# Fitting an antibody to a bS18 acetyltransferase

The site on [ribosomal protein bS18]-alanine N-acetyltransferase from Actinomycetes posed a mixed chemical problem. Acidic, basic and hydrophobic side chains lay across its helices, strands and loops, and burying a charge without a partner is costly. Every structure here, and every gain, loss or tie, is a computational estimate rather than a measurement.

Target sequence: MTREATEADVAAIAAIEQACFGGSAWSEALVREEVVSDRHVVLVDDDLTAYGAVSLAGETADLDRIAVLPGARGRGIARDVLEELVDRARDLGAGRLLLEVAADNAPAIGLYESFGFDTISTRRGYYAGGVDALVMELTIAEWR

Starting antibody Fv: VH: EVQLLESGGGLVQPGGSLRLSCAASGFNISNYDTNWVRQAPGKGLEWVSSIRPNGGRIYYADSVKGRFTISRDNSKNTLYLQMNSLRAEDTAVYYCAGGPGFFGFEVWGQGTTVTVSS VL: DIQMTQSPSSLSASVGDRVTITCRSSQRILYDLNWYQQKPGKAPKLLIFVGTYLASGVPSRFRGSGSETDFTLTISGLQPEDSATYYCQQENDEEMTFGGGTKVEIK

Modelled complex:
Amino acid sequence: MTREATEADVAAIAAIEQACFGGSAWSEALVREEVVSDRHVVLVDDDLTAYGAVSLAGETADLDRIAVLPGARGRGIARDVLEELVDRARDLGAGRLLLEVAADNAPAIGLYESFGFDTISTRRGYYAGGVDALVMELTIAEWR
Amino acid sequence: EVQLLESGGGLVQPGGSLRLSCAASGFNISNYDTNWVRQAPGKGLEWVSSIRPNGGRIYYADSVKGRFTISRDNSKNTLYLQMNSLRAEDTAVYYCAGGPGFFGFEVWGQGTTVTVSS
Amino acid sequence: DIQMTQSPSSLSASVGDRVTITCRSSQRILYDLNWYQQKPGKAPKLLIFVGTYLASGVPSRFRGSGSETDFTLTISGLQPEDSATYYCQQENDEEMTFGGGTKVEIK
Repeated sequence: MTREATEADVAAIAAIEQACFGGSAWSEALVREEVVSDRHVVLVDDDLTAYGAVSLAGETADLDRIAVLPGARGRGIARDVLEELVDRARDLGAGRLLLEVAADNAPAIGLYESFGFDTISTRRGYYAGGVDALVMELTIAEWR
Repeated sequence: EVQLLESGGGLVQPGGSLRLSCAASGFNISNYDTNWVRQAPGKGLEWVSSIRPNGGRIYYADSVKGRFTISRDNSKNTLYLQMNSLRAEDTAVYYCAGGPGFFGFEVWGQGTTVTVSS
Repeated sequence: DIQMTQSPSSLSASVGDRVTITCRSSQRILYDLNWYQQKPGKAPKLLIFVGTYLASGVPSRFRGSGSETDFTLTISGLQPEDSATYYCQQENDEEMTFGGGTKVEIK
């Protein structure tokens, strides 16, 4: 089950970040900003093994993060969190969800494609090591 | 409220140096592209430099490469532009621009003026 | 690097008019084109991102279109507050270059 994160969840979300992203992890301060901001929706699962965050700007939402602890992967949790994020963004008036993902992140790209995201652009050399970022879009009004 | 606030502009002689600062509030600059953009009097916008998030790469416009250095201090949530060997054509309003948000320069400071004159 | 060529450099139009500003890139950039509005003495303001999406709070009379090398900003039903200079910008490359700008004046 997923729910909105509160300030009490910030440390757990930061731990998920560290476990999943290491040196690229969001700081606890950034996690707190996301959780308390009225521009953002941050969801966690009840076991605090996964979380996701979207930013809202009128018709457009951005998927800022989706992360699942390695030991909790393979159970469809990422998909469940993403479904709820899309539902929440739709309820708040967004017509589309955008994201950036490293072009070499096949697992994430596979999830997004299975969800109905399409690649609409590429940012050359965006990540360390000269790795491109894919820009992907989901049209929320047509989802499901 | 998200803000970017530049400081450090002023009058400087050709060949001199100046350091600009951009203090961010309401978001963490380490996780977004942050950029310097300048505008000479009566002219258009010119991108100067970017530092990408998450230990990403640093880029400079050819016109400033070798003379300007972009950096950030994550503990102070502040972006810097060290400008050396200044020339008259560097005279401009310097804007800090970037996140939050992954697309476009959503937030701009009000700019700081650099004048390079004898 | 990628050069962005805007046209026209300036135009004059009446309230209620439809105006069109074009931006051409020297290389293919798919949809990674942004549009900014700048009024005198002010910082630029993001209008359009990723070619076609309106930034928050931007009136629907602004429309971005195009792809790859040819992009257009259209203002339908020009208003007095739209008097400004408009810039395109690409985000598809290691450099984030701007077009030369288009000044829109109201008659």

HC and LC mark the binder's heavy and light chains, each numbered sequentially. Each round began from the running best, initially the starting design, which had no reliable modelled pose.

## Round 1: LC F49V

LC F49V, in the framework: predicted binding deteriorated versus the running best. Neither version could be placed confidently on the target, so contacts could not explain the cost of losing the ring. Phenylalanine stayed.

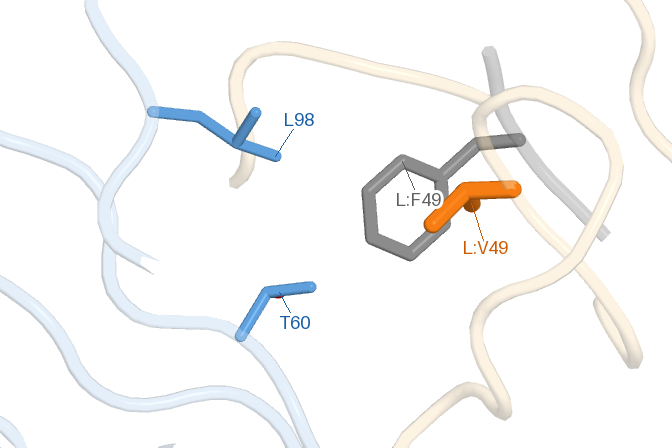
LC F49V is shown with target T60 and L98; in close-ups, old side chains are gray, new ones orange and target residues blue. In every panel, a dashed line is a polar contact in that particular model; the text goes by what most predictions agree on, which may be fewer bonds.

## Round 2: LC D32S

Next came LC D32S in CDR-L1, and predicted binding improved. A credible pose emerged, with the serine hydrogen-bonding to target S121 and the backbone of T122. A small, neutral hydroxyl probably suited this strand better than a carboxylate, which is expensive to strip of water. The substitution was kept.

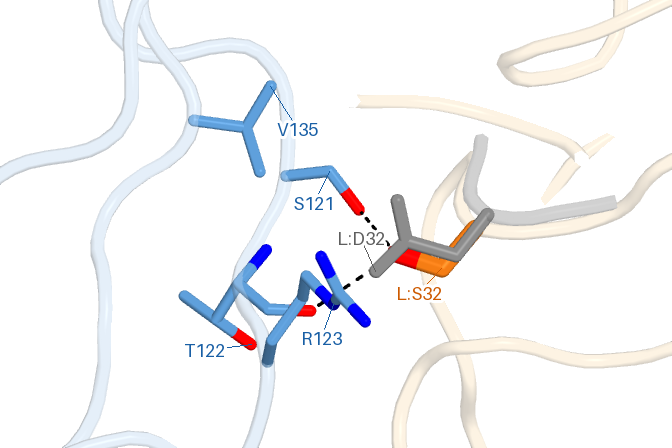
LC D32S is shown with target S121, T122, R123 and V135.

## Round 3: HC N31F and P100E

With HC N31F (CDR-H1) and P100E (CDR-H3) introduced, predicted affinity fell. HC N31 had rested against target W26 and hydrogen-bonded to E34, while HC P100 had leaned on target R39. Afterwards the pose became uncertain. Neither substitution could be blamed individually, and both were dropped.

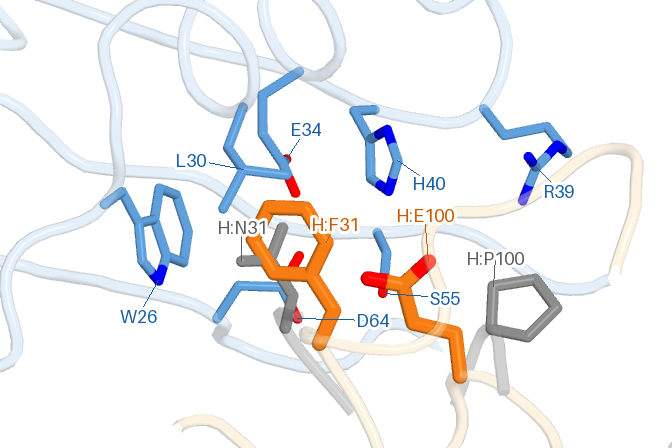
HC N31F and P100E are shown with target residues including W26, E34 and R39.

## Round 4: HC N31R

On this prediction, HC N31R would make binding stronger, and it was carried forward. Arginine retained the contact with target W26 but lost the hydrogen bond to E34. Those contacts did not explain the gain, although a positive charge plausibly suited the acidic surroundings.

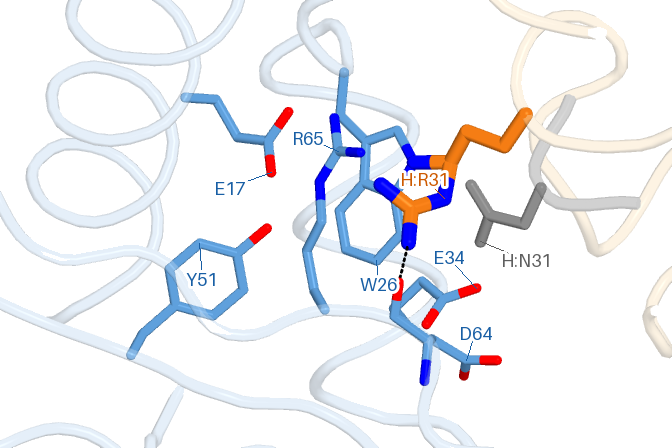
HC N31R is shown with target residues including W26, E34 and D64.

## Round 5: LC N92Y

As a result of LC N92Y in CDR-L3, computed affinity increased. The main-chain hydrogen bond with target R124 survived, and tyrosine added packing against T122 and R124. The ring probably helped by covering their nonpolar portions, and it was kept.

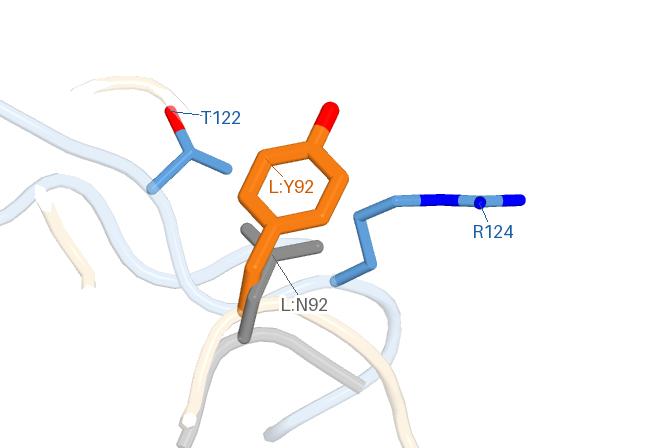
LC N92Y is shown with target T122 and R124.

## Round 6: HC R31N and G101Y

For predicted binding, HC R31N with G101Y (CDR-H3) was detrimental. In the running best, HC R31 now lay against target L30 and formed a salt bridge with E34; asparagine only contacted W26. HC G101 had grazed target D62, whereas tyrosine hydrogen-bonded to R39.

Contacts also shifted elsewhere. Losing arginine was a plausible cause given round 4, but the tyrosine's share was unknown. Both were discarded.

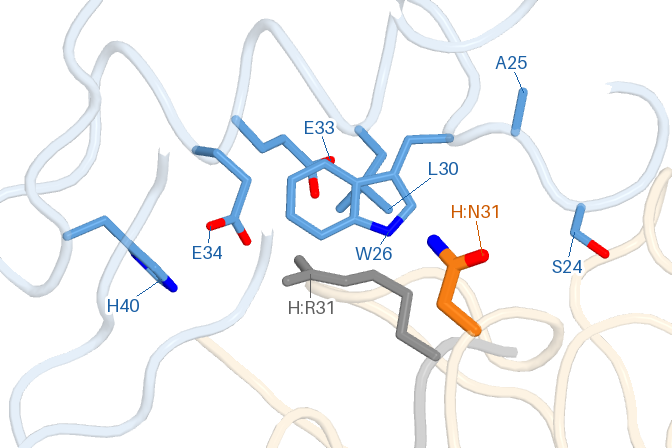
HC R31N is shown with target residues including W26, L30 and E34.

## Round 7: HC N28T

HC N28T, in CDR-H1: predicted binding held about steady versus the running best. Threonine, like asparagine, touched target L30 and hydrogen-bonded to E33, suggesting that either small polar residue could serve this helix. Asparagine stayed.

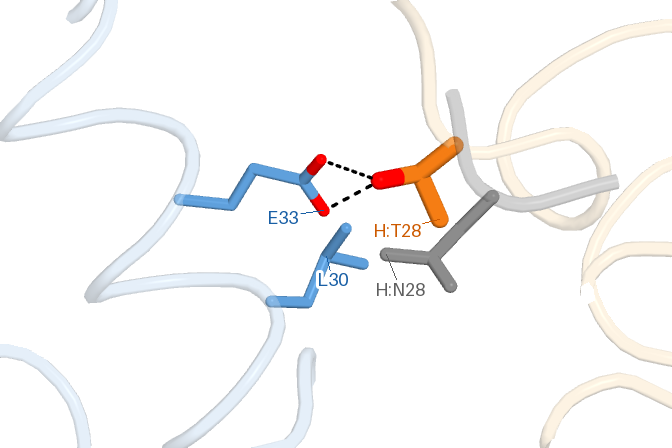
HC N28T is shown with target L30 and E33.

## Round 8: HC R52K

The substitution here was HC R52K in CDR-H2, and predicted binding worsened. Both residues packed against target Y126 and sat near the like charge of R123, so the contacts offered no explanation. Arginine's flat, delocalized guanidinium may have suited the ring better, and it stayed.

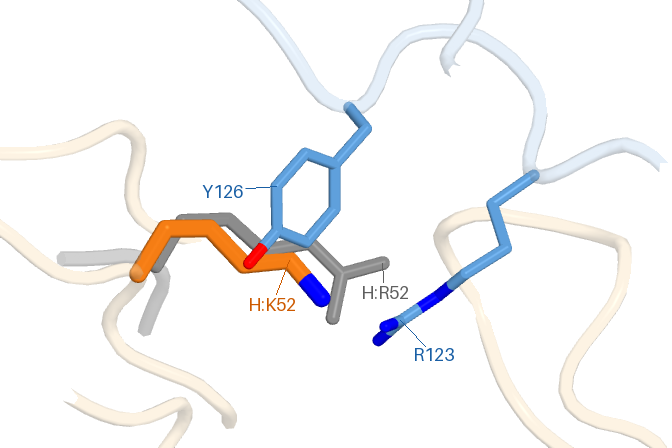
HC R52K is shown with target R123 and Y126.

## Round 9: HC P53R and LC E91D

With HC P53R (CDR-H2) and LC E91D (CDR-L3) introduced, predicted affinity rose. Proline had only brushed target Y126; arginine packed against it, hydrogen-bonded to it and formed a salt bridge with E100. The shorter LC D91 traded a salt bridge to target R123 for a hydrogen bond from its own backbone.

HC R31 also paired with target D64. Better matching of the target's acids may have helped, but credit could not be divided. Both substitutions were kept.

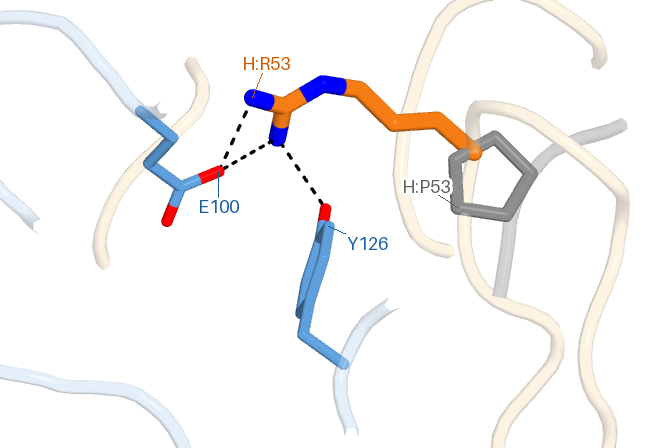
HC P53R is shown with target E100 and Y126.

## Round 10: HC Y59I and F103Y, LC Y53S and Y92W

On this prediction, HC Y59I and F103Y with LC Y53S and Y92W would make binding much weaker. In CDR-H2, HC I59 lacked the hydroxyl to maintain a hydrogen bond to the target G125 backbone. In CDR-H3, HC Y103 kept target L98 and V135, left E100, and gained D62 and a hydrogen bond to the L99 backbone.

In CDR-L2, LC S53 replaced packing on target R96, L98 and I120 with a hydrogen bond to R96. LC W92 preserved tyrosine's contacts. HC R57 also released target Y127 and A128. No single cause was isolated, and nothing was kept.

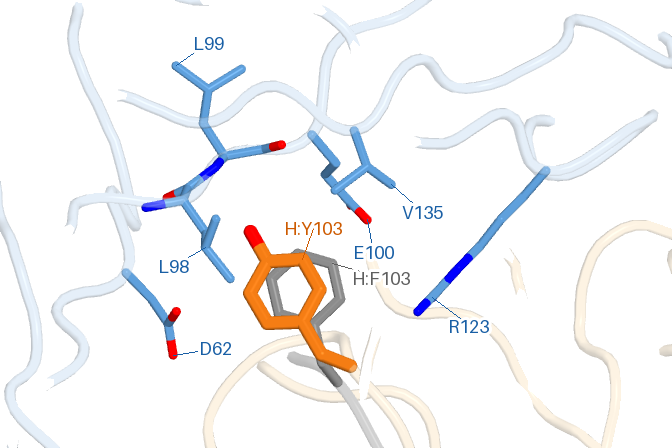
HC F103Y is shown with target residues including D62, L98, L99 and V135.

## Round 11: LC Y53S

As a result of LC Y53S alone, computed affinity decreased, though less than in round 10. Serine again hydrogen-bonded to target R96 while surrendering packing on R96, L98 and I120, and some contacts elsewhere disappeared. The polar bond apparently could not replace a ring covering this largely hydrophobic patch. Tyrosine stayed.

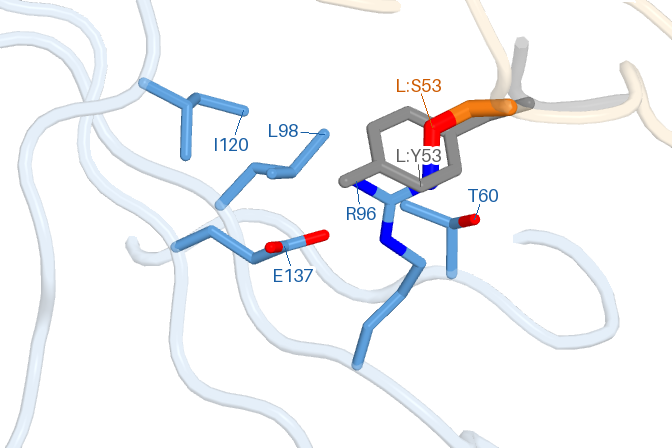
LC Y53S is shown with target residues including R96, L98 and I120.

## Round 12: HC R57T and LC L30E

For predicted binding, HC R57T (CDR-H2) with LC L30E (CDR-L1) was beneficial. Arginine had packed on target Y127 and A128 and hydrogen-bonded to the Y127 backbone; threonine bonded to the A128 backbone instead. Leucine had only packed against target S121 and T122, whereas glutamate kept S121 and hydrogen-bonded to T122's side chain and backbone.

Satisfying these polar groups may have helped, although neither substitution was tested alone. Both were carried forward.

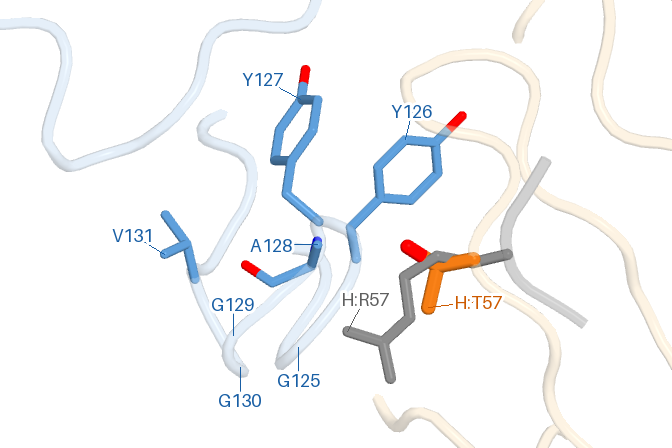
HC R57T is shown with the target loop containing Y127 and A128.

## Round 13: HC N28F, D33K and F102Y, LC Y31Q

HC N28F, D33K and F102Y with LC Y31Q: predicted binding deteriorated versus the running best. In CDR-H1, HC F28 extended its packing from target L30 to A29 and E33, while HC K33 lost aspartate's salt bridge with target R123 and its hold on Y126.

In CDR-H3, HC Y102 kept target D62, exchanged D64 for E100 and bonded to R123 through its backbone. In CDR-L1, LC Q31 retained its backbone bond to target S121. The charge reversal was a likely but unproven culprit, and the whole set was dropped.

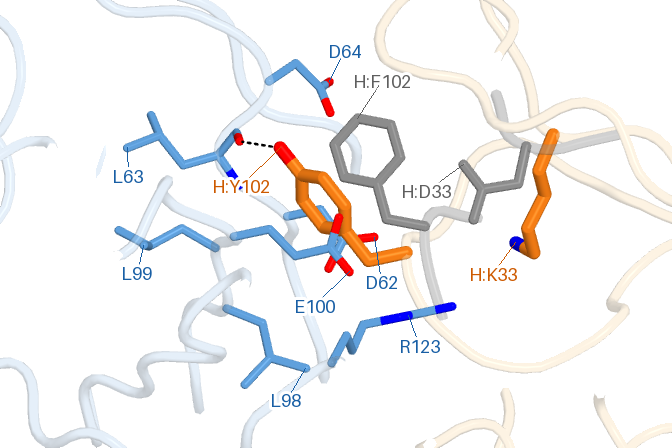
HC F102Y and D33K are shown with target residues including D62, E100 and R123.

## Round 14: HC N54D

Next came HC N54D in CDR-H2, and predicted binding roughly held. Packing on target Y127 gave way to a hydrogen bond with the A128 backbone, and HC R31 regained a salt bridge to target D64. The changes apparently balanced, so asparagine stayed.

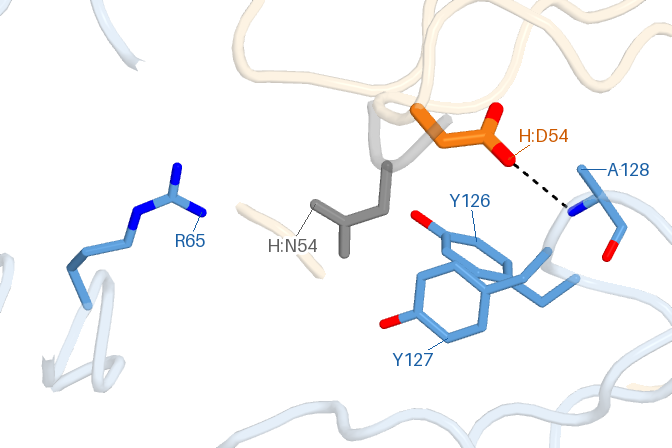
HC N54D is shown with target R65, Y126, Y127 and A128.

## Round 15: HC F102I and LC Y31K

With HC F102I and LC Y31K introduced, predicted affinity held about steady. Isoleucine exchanged packing on target D64 for E100 and added a backbone hydrogen bond to D62, while neighbouring HC F103 lost target D62 and L99. LC K31 retained the bond to target S121, which needed only its backbone. Neither was adopted.

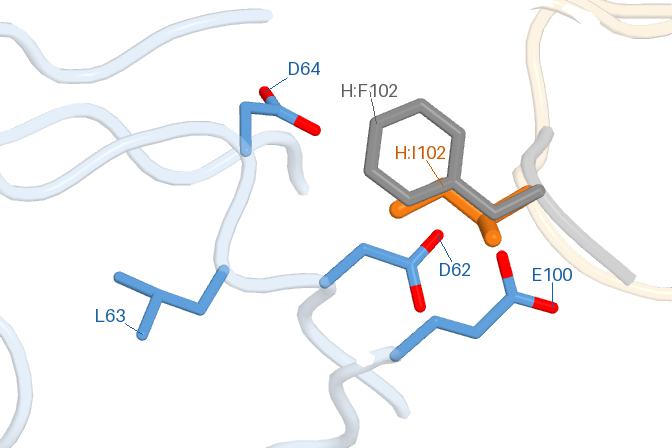
HC F102I is shown with target D62, L63, D64 and E100.

## Round 16: HC N28S, P100H and F105M, LC Y31K

On this prediction, HC N28S, P100H and F105M with LC Y31K would make binding stronger. HC S28 swapped packing on target L30 for a hydrogen bond to E33. In CDR-H3, HC H100 left target R39 and grazed S55, D62 and D64, while HC position 105 still made no steady contact. LC K31 again kept its bond to target S121.

Elsewhere, HC R31 and R53 gained salt bridges to target D64 and D62, respectively, and HC G101 gained a backbone bond to target R123. The gain may therefore have been indirect. All were kept, with none individually credited.

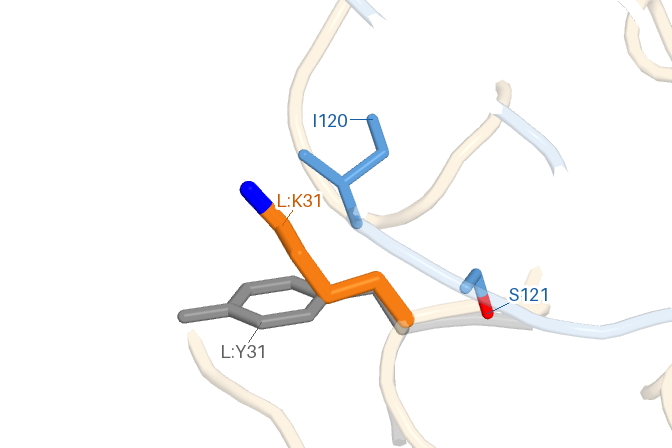
LC Y31K is shown with target I120 and S121.

## The final design

Round 16 gave the best design overall, with a confidently modelled interface and far better predicted binding than the start.

Final sequence: VH: EVQLLESGGGLVQPGGSLRLSCAASGFSISRYDTNWVRQAPGKGLEWVSSIRRNGGTIYYADSVKGRFTISRDNSKNTLYLQMNSLRAEDTAVYYCAGGHGFFGMEVWGQGTTVTVSS VL: DIQMTQSPSSLSASVGDRVTITCRSSQRIEKSLNWYQQKPGKAPKLLIFVGTYLASGVPSRFRGSGSETDFTLTISGLQPEDSATYYCQQDYDEEMTFGGGTKVEIK

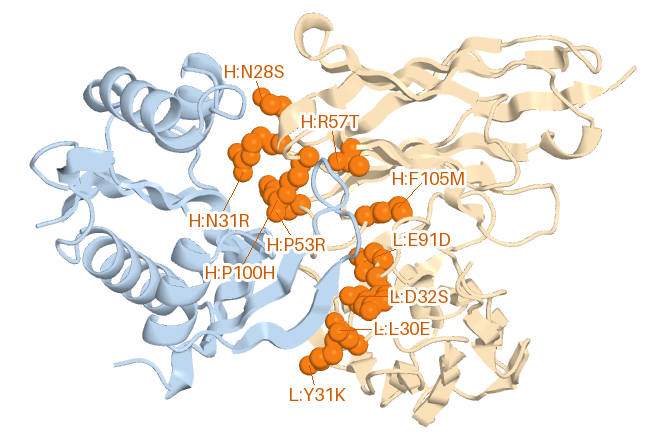
The final complex is shown with the target pale blue, the binder pale orange and side chains differing from the start as orange spheres.

## What this target wants

The predictions favored matched charges: HC R31 beside target E34 and D64, HC R53 beside target D62 and E100, and HC D33 and LC D91 beside target R123. Along the target's S121–R124 strand, they favored a small hydroxyl at LC 32 and a ring at LC 92, with LC E30 adding hydrogen bonds.

LC Y53 and HC F102 covered the hydrophobic patch around target L98, while HC R52, T57 and Y59 held the G125–A128 loop. Small polar residues served at HC 28.

The predictions argued against LC V49, LC D32, LC S53 and HC K52. They also cautioned against HC K33 and I59, although those appeared only alongside other substitutions.